Side-chain recognition between a nanobody and a DUF1033 family protein

The target was a DUF1033 family protein from Macrococcus: MFQIKIMRADYEGWWLFEDWQEKVVLTKTFETRAEFMAGYQKQLIDLRQQYPNEVIGKYNIHAFYKNCELEFCEECDEDVQIYHSVIPLENGDVLQDGKLCKCIN

The starting binder was a nanobody (VHH) of 122 residues: QVQLQESGGGLVQAGGSLRLSCAKSGRTIKIHIMGWFRQAPGKEREFVAAILASEGGTNYADSVKGRFTILRDKGMNTAYLQMNSLEPEDTAVYYCAATSVSHSSLEQASFWGQGTQVTVSS

Here is the predicted structure of the unmutated complex.
Amino acid sequence: MFQIKIMRADYEGWWLFEDWQEKVVLTKTFETRAEFMAGYQKQLIDLRQQYPNEVIGKYNIHAFYKNCELEFCEECDEDVQIYHSVIPLENGDVLQDGKLCKCIN
Amino acid sequence: QVQLQESGGGLVQAGGSLRLSCAKSGRTIKIHIMGWFRQAPGKEREFVAAILASEGGTNYADSVKGRFTILRDKGMNTAYLQMNSLEPEDTAVYYCAATSVSHSSLEQASFWGQGTQVTVSS
Repeated sequence: MFQIKIMRADYEGWWLFEDWQEKVVLTKTFETRAEFMAGYQKQLIDLRQQYPNEVIGKYNIHAFYKNCELEFCEECDEDVQIYHSVIPLENGDVLQDGKLCKCIN
Repeated sequence: QVQLQESGGGLVQAGGSLRLSCAKSGRTIKIHIMGWFRQAPGKEREFVAAILASEGGTNYADSVKGRFTILRDKGMNTAYLQMNSLEPEDTAVYYCAATSVSHSSLEQASFWGQGTQVTVSS
């Protein structure tokens, strides 16, 4: 079983800080690898249409942002950048080591 | 210019503990994420731990979970790595890394320390 989780946080999704699943705002589930790969590519395309900025980090995880989407951080006493990240999963585990790169464009 | 300076490394017997510190100096720049990497001879540098300035969220490599704790002061001027139950496999040069409050990642960190040696003897 494959999933895509979209998270909204004040950090890029590849950090996978311990609270990352609490930041998930959308989950898509796929039964086959082919359906998952198509859905993942579509998700990236859709986000590129909504967000002008895209960064790619560890595990080939993509994070999207707008410069003006900020939230106040009380611990920081300052506004911090909000990121929307696309987290790919297989059988409940985050896909790691870039195995998606060859098969997903 | 911002500099990161590690301290607290040294020689310790297996089962022992060390606390590493990483102090930010130079220009005042807000730091969003600080963390630790390590590199043993003949191996690639590997992630150890990271801490977020905002909610204090942490992440650890599987090999150190339950033994190492990353901590920070308010304001993220200093990060600490408490290393307990040390094993010979933890022997490495430990590097501090940091990224500003902008949208940089730690692997592409703008600032790196020079490293501090940790040696765990059996």

All structures and effects on binding described here were computed, not measured, and may be mistaken. Residues are numbered sequentially along each chain, without an antibody numbering scheme.

The site combined the target's aromatic Tyr11, Trp15 and Phe17 with many acidic residues, including Asp10, Glu12, Glu18, Asp19, Glu75 and Glu78. In the starting complex, binder Ile33, Ala50, Leu52, Asn59 and Leu106 lay against the aromatic group, while binder Lys30, His32, Ser54 and Thr58 formed hydrogen bonds with target loops. Each design was made from, and compared with, the best one so far, called the reference, which was initially the starting nanobody.

The first design carried Ile33Leu in CDR1, and its predicted affinity was lower. The binder's isoleucine had rested against target Trp15 and Phe17, whereas the leucine variant could not be placed reliably on the target. The two side chains are equal in size but branch at different carbons, which suggested that shape mattered here as well as hydrophobicity.

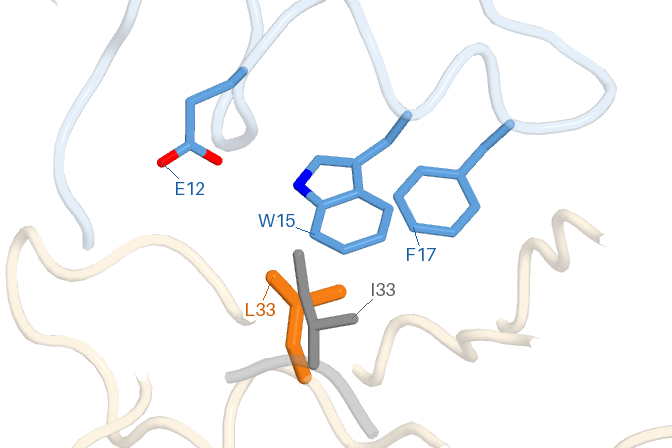
Binder Ile33Leu, with the old side chain in gray, the new one in orange, and target Glu12, Trp15 and Phe17 in blue. Only one of the repeated predictions is pictured each time, with dashes for its possible hydrogen bonds; a bond that most other predictions lack is treated as absent in the text.

Combining Lys30His, Ile33Leu and Ser54Lys gave a design that ranked lower. In the reference, binder Lys30 hydrogen-bonded to the backbone of target Cys76, and binder Ser54 to target Asp10. No dependable complex emerged to show what replaced these bonds. Ile33Leu had been unfavorable alone, so the other substitutions could not be judged.

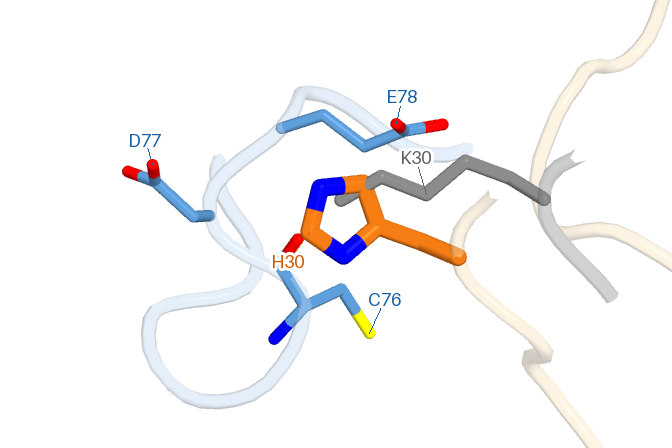
Binder Lys30His beside target Cys76, Asp77 and Glu78.

Ile33Gly was computed to be unfavorable. Glycine removed the side chain that had met target Trp15 and Phe17, and the binding geometry became uncertain. Lost nonpolar surface and a more flexible backbone were both plausible causes.

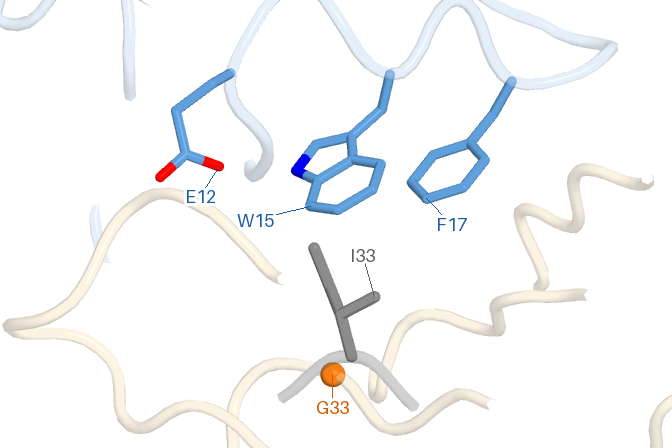
Binder Ile33Gly with target Glu12, Trp15 and Phe17.

With Thr58Ser in CDR2, predicted affinity was essentially unchanged. Serine kept the main-chain hydrogen bond to target Glu18 but lost threonine's additional bond to that residue, while binder Asn59 gained contact with target Leu16. The backbone pairing, which either side chain allowed, may have been the more important interaction. The reference retained threonine.

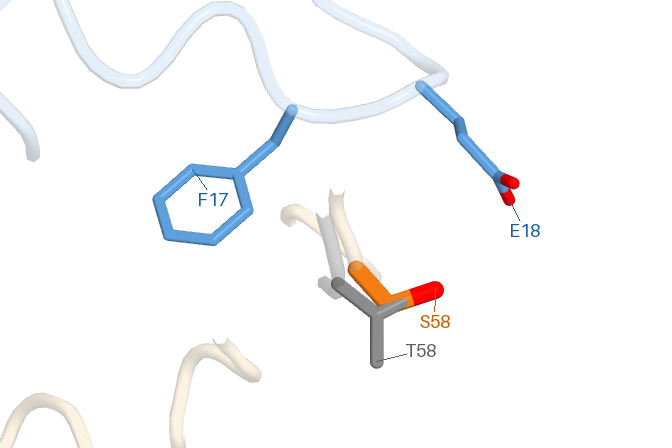
Binder Thr58Ser next to target Phe17 and Glu18.

Predicted affinity fell when His32Tyr, Ile33Met and Ser105Met were introduced together. Binder His32 had hydrogen-bonded to the backbone of target Asp10, and binder Ser105 had only grazed target Trp14 and Trp15. The new design had no trustworthy placement. Exchanging the compact isoleucine for a flexible methionine was one possible cause, though it was not isolated.

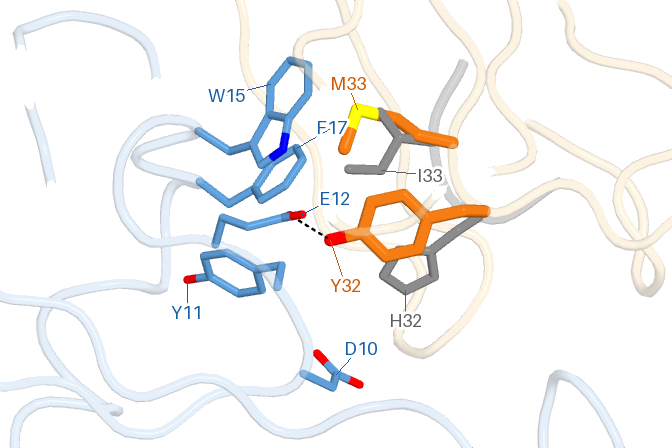
Binder His32Tyr and Ile33Met with target Asp10, Tyr11, Glu12, Trp15 and Phe17.

A design bearing His32Arg, Ala50Phe and Ser54Leu ranked lower. It replaced the binder's hydrogen-bonding partners for target Asp10 and put a large ring where a methyl group had met target Trp15. Either lost polar contacts or crowding could have been responsible, but the modelled complex was too uncertain to distinguish them.

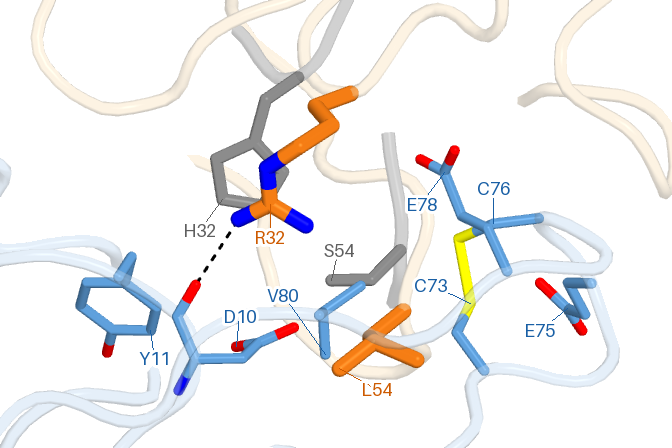
Binder Ser54Leu and His32Arg among target Asp10, Tyr11, Cys73, Cys76 and Val80.

For Ile33Phe, predicted affinity was lower. An aromatic side chain might seem a natural partner for target Trp15 and Phe17, yet no convincing arrangement replaced the isoleucine's contacts with them. Since a smaller residue, an isomer and a larger residue had all been unfavorable, binder position 33 appeared to require a close steric match.

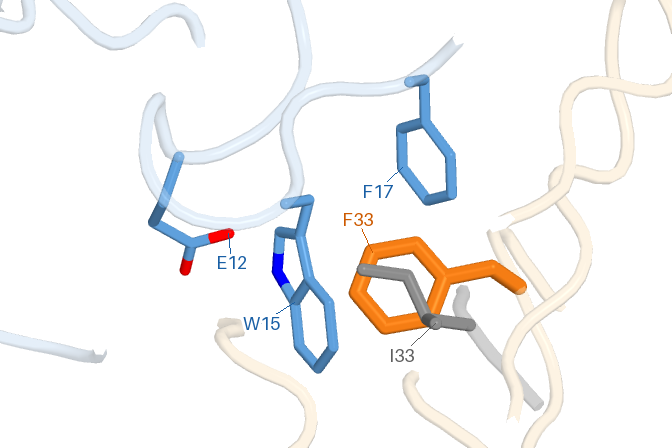
Binder Ile33Phe with target Glu12, Trp15 and Phe17.

Lys30Met ranked about level with the reference. Methionine lay against target Cys76 and Glu78 without lysine's hydrogen bond to the Cys76 backbone. Binder His32 gained contact with target Tyr11, while hydrogen bonds from binder Thr58 to target Glu18 and from binder His103 to target Tyr83 were lost. The positive charge thus seemed dispensable despite its acidic surroundings, but the substitution was not adopted.

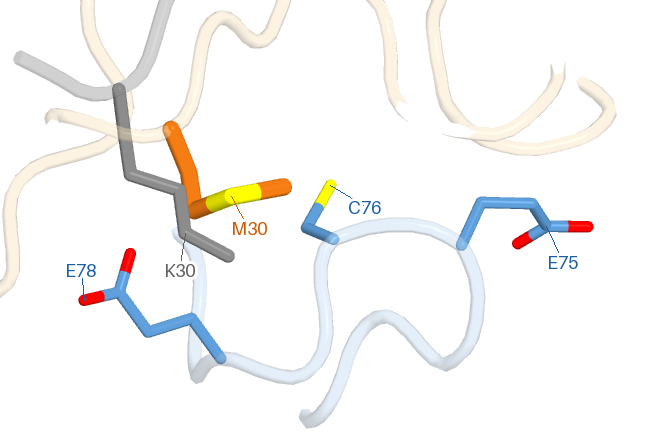
Binder Lys30Met beside target Glu75, Cys76 and Glu78.

Predicted affinity rose with Glu107Gly in CDR3. The glutamate had only brushed target Lys58, and glycine made similarly slight contact with target Trp14 and Val55. Larger changes lay elsewhere: binder Phe37, Phe47 and Asn59 now met target Trp15, Lys58 and Leu16, respectively, while binder His103 and Leu106 lost their hold on target Tyr83 and Trp15. Removing an acidic side chain near an acidic target, or freeing the loop, may have let the nanobody settle differently. This design became the reference.

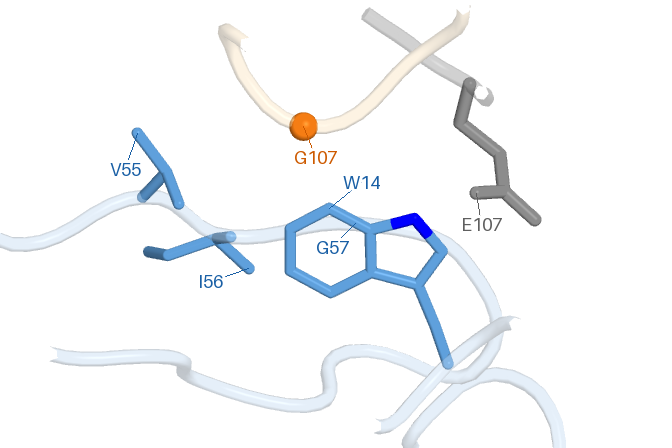
Binder Glu107Gly, with the old binder laid onto the new pose, near target Trp14, Val55, Ile56 and Gly57.

The CDR2 combination of Leu52Val, Ser54Asn and Gly57Ile was computed to be unfavorable. The shorter valine kept target Phe17 but no longer reached Tyr11, and asparagine lay against target Cys73 without serine's hydrogen bond to Asp10. Binder Phe37 and Phe47 also lost their recent contacts. Isoleucine added packing against target Phe17, Glu18 and Asp19, which apparently did not compensate.

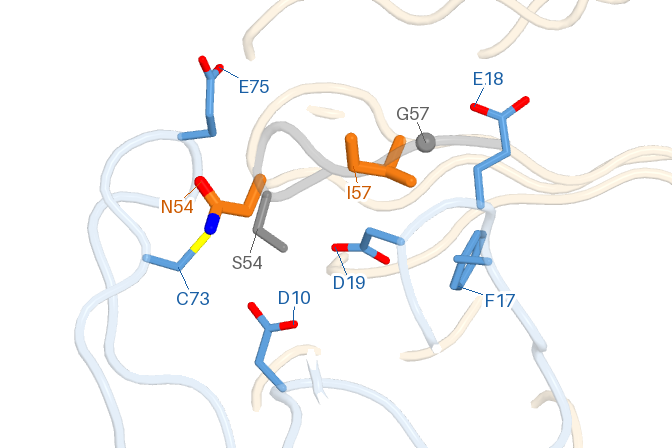
Binder Ser54Asn and Gly57Ile with target Asp10, Phe17, Glu18, Asp19 and Cys73.

Gly56Ser ranked lower than the reference. The glycine had lightly touched target Asp19, whereas serine found no lasting partner. Binder Ser54 gained contact with target Cys73, and binder Phe47 parted from target Lys58. These contacts offered little explanation, although glycine permits backbone angles that are costly for other residues, and CDR2 may have needed them.

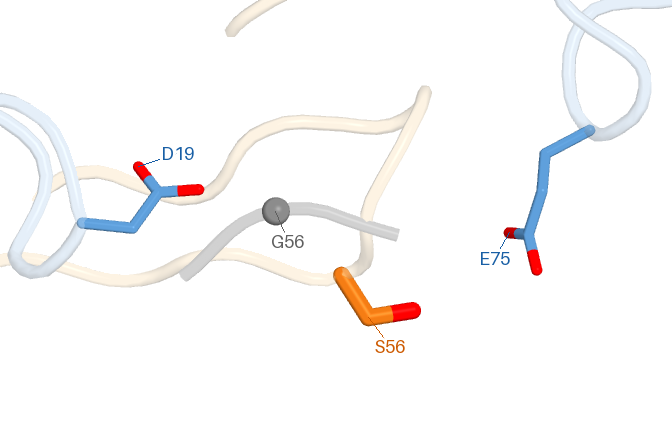
Binder Gly56Ser near target Asp19 and Glu75.

The design with Leu52Ile, Ala53Ser and Ser104Arg had higher predicted affinity. Isoleucine preserved the packing against target Tyr11 and Phe17, serine stayed at the fringe of target Glu75 and Cys76, and arginine had no persistent contact. Nearby, binder His32 gained a hydrogen bond to target Asp10, and the backbones of binder Gly56 and Thr58 gained bonds to target Glu18. Binder His32 left target Val80, and binder Arg72 lost a salt bridge to target Glu75. Better seating of CDR2 was a plausible explanation, though no single substitution could be credited. All three were carried into the new reference.

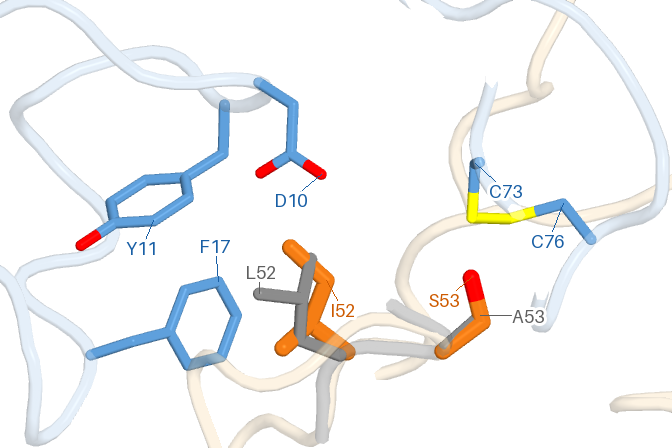
Binder Leu52Ile and Ala53Ser with target Asp10, Tyr11, Phe17, Cys73 and Cys76.

Ser102Arg left predicted affinity about where it was. Serine had lacked a steady partner, and arginine reached target Leu70. Binder Val101 and His103 gained hydrogen bonds to target Gln81 and Tyr83, respectively, and binder His32 returned to target Val80. The cost of ordering and desolvating a long charged side chain may have offset these additions, and the reference was kept.

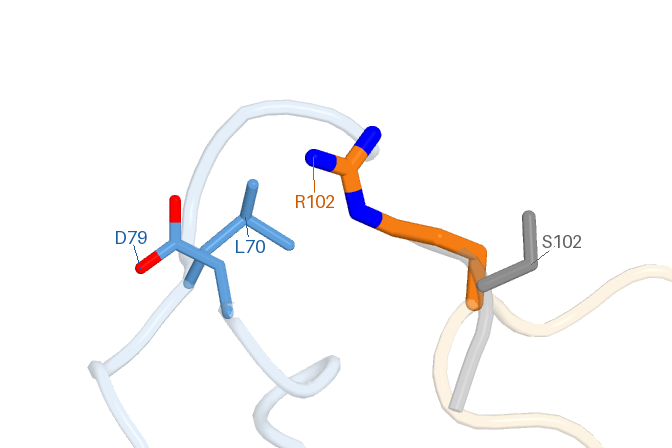
Binder Ser102Arg beside target Leu70 and Asp79.

With Ile33Leu, Ile51Met and Gly56Pro, predicted affinity fell sharply. No reliable complex was obtained. In the reference, binder Ile33 lay on target Trp15 and Phe17, binder Ile51 skimmed that same Phe17, and binder Gly56 paired with the backbone of target Glu18. Proline restricts the main chain and lacks an amide hydrogen, so it may have disrupted that pairing and compounded the penalty already seen for Ile33Leu.

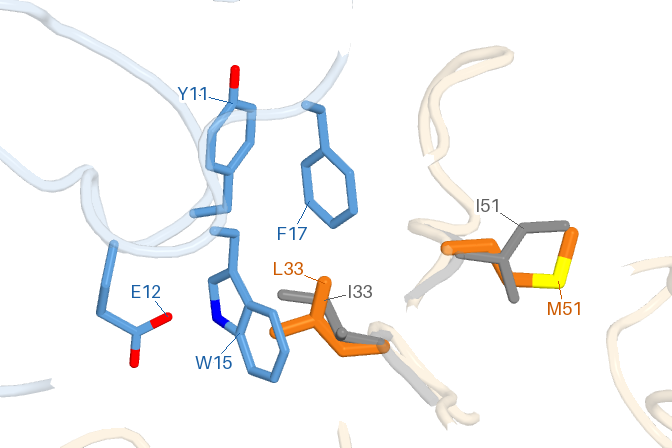
Binder Ile33Leu and Ile51Met with target Tyr11, Glu12, Trp15 and Phe17.

Ser53Asn, Gly56Ser and Ser102Arg together ranked lower. Each new side chain found a partner: asparagine lay against target Glu75 and Cys76, serine touched target Phe17 and hydrogen-bonded to Asp19, and arginine formed a salt bridge with target Glu78. However, binder Gly56 and Thr58 had made backbone bonds to target Glu18 that now disappeared, as did the bond from binder Ser54 to target Asp10. The lost interactions were seemingly worth more than the new ones.

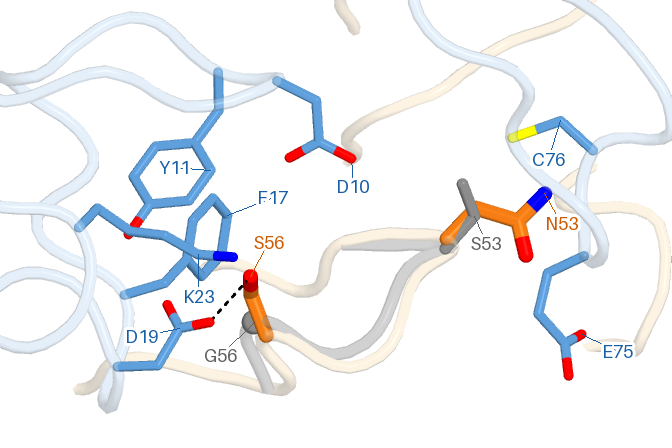
Binder Gly56Ser and Ser53Asn among target Asp10, Phe17, Asp19, Glu75 and Cys76.

Ser54Asp was computed to be unfavorable. A hydroxyl able to donate a hydrogen bond to target Asp10 gave way to a carboxylate close to that residue's own negative charge. Binder His32 also lost a hydrogen bond to the same aspartate. Repulsion in place of a complementary pair was the likely cause.

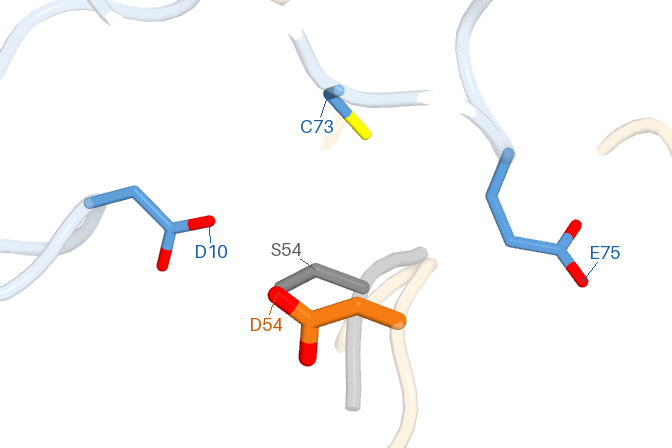
Binder Ser54Asp with target Asp10, Cys73 and Glu75.

Predicted affinity was lower for the design carrying His32Phe, Ile51Leu and Gly107Gln. Phenylalanine rested against target Asp10, Cys76 and Val80 but could not reproduce histidine's hydrogen bonds to the aspartate and its backbone. Binder Leu51 remained marginal and Gln107 had no stable partner, while binder Thr58 gained a bond to target Glu18. Loss of the histidine's bonds was the most visible explanation, although reduced flexibility at binder position 107 could have contributed.

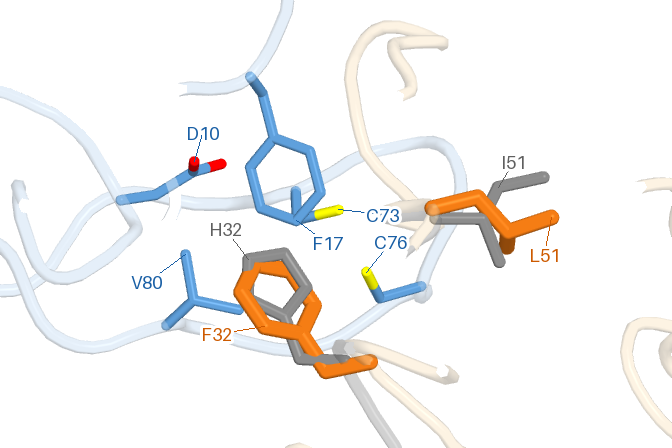
Binder His32Phe and Ile51Leu with target Asp10, Phe17, Cys73, Cys76 and Val80.

The CDR3 combination of Thr99Ile, Val101Ala and His103Arg ranked higher. Isoleucine settled against target Trp15, which threonine had scarcely reached. Alanine kept contact with target Cys76 while giving up Glu78 and Val80. Arginine replaced a by then loosely engaged histidine, forming a salt bridge with target Glu12 and both hydrogen-bonding to and lying against target Tyr83. Binder His32 shifted its packing from target Asp10 to Val80. Fuller burial of the tryptophan and the new charge pair could both have helped, but their effects were not separated. This design became the reference.

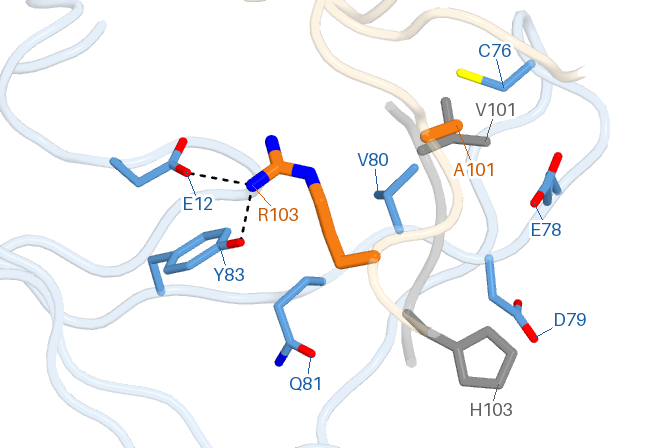
Binder Val101Ala and His103Arg with target Glu12, Glu78, Val80, Gln81 and Tyr83.

When Gly56Ser was made in this reference, predicted affinity fell. Glycine had formed a main-chain hydrogen bond with target Glu18, and serine retained only a glancing contact. Serine had also been unfavorable before that bond appeared, so a preference of the loop for glycine's conformations seemed the more general explanation. The reference was retained.

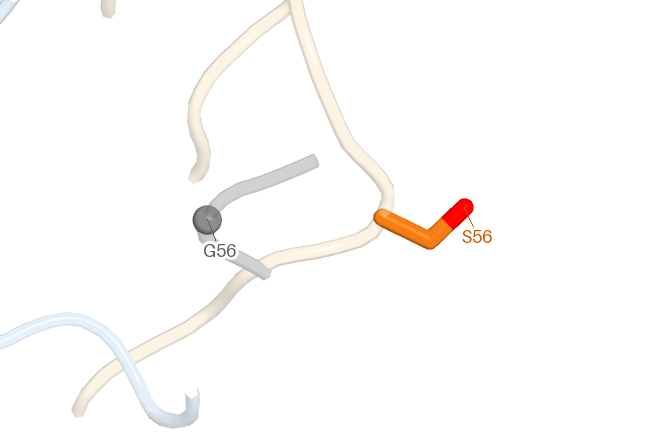
Binder Gly56Ser, with the old binder laid onto the new pose and no target residue close enough to be drawn.

The best design overall therefore carried Leu52Ile, Ala53Ser, Thr99Ile, Val101Ala, His103Arg, Ser104Arg and Glu107Gly. It ranked far higher than the starting nanobody, and its interface was predicted with moderate confidence.

Its sequence was: QVQLQESGGGLVQAGGSLRLSCAKSGRTIKIHIMGWFRQAPGKEREFVAAIISSEGGTNYADSVKGRFTILRDKGMNTAYLQMNSLEPEDTAVYYCAAISASRRSLGQASFWGQGTQVTVSS

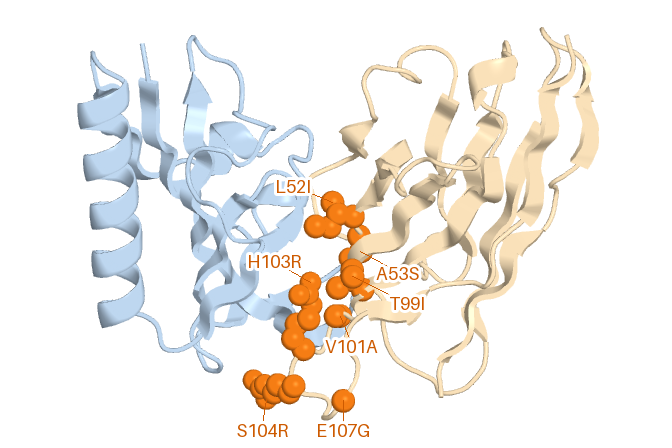
The whole final complex, with the target in pale blue, the binder in pale orange and side chains that differ from the start as orange spheres.

The predictions favored a binder that covered target Tyr11, Trp15 and Phe17 with closely fitting aliphatic side chains. Binder Ile33 was the clearest requirement, accompanied by a small Ala50, a residue at position 52 long enough to reach target Tyr11, and Ile99 against target Trp15. Around this patch they favored hydrogen-bonding side chains at binder His32 and Ser54 for target Asp10, backbone pairing from binder Gly56 and Thr58 to target Glu18, and binder Arg103 for target Glu12 and Tyr83. Glycine was preferred to glutamate at binder position 107. The evidence for binder positions 32, 50, 52, 99 and 103 came only from combined substitutions and was correspondingly less certain.

On the binder, methionine at position 30, serine at 58 and arginine at 102 were tolerated without predicted benefit. The predictions argued against replacing binder Ile33 or Gly56, placing a negative charge beside target Asp10, and adding peripheral contacts at the expense of the hydrogen bonds to target Asp10 and the Glu18 backbone.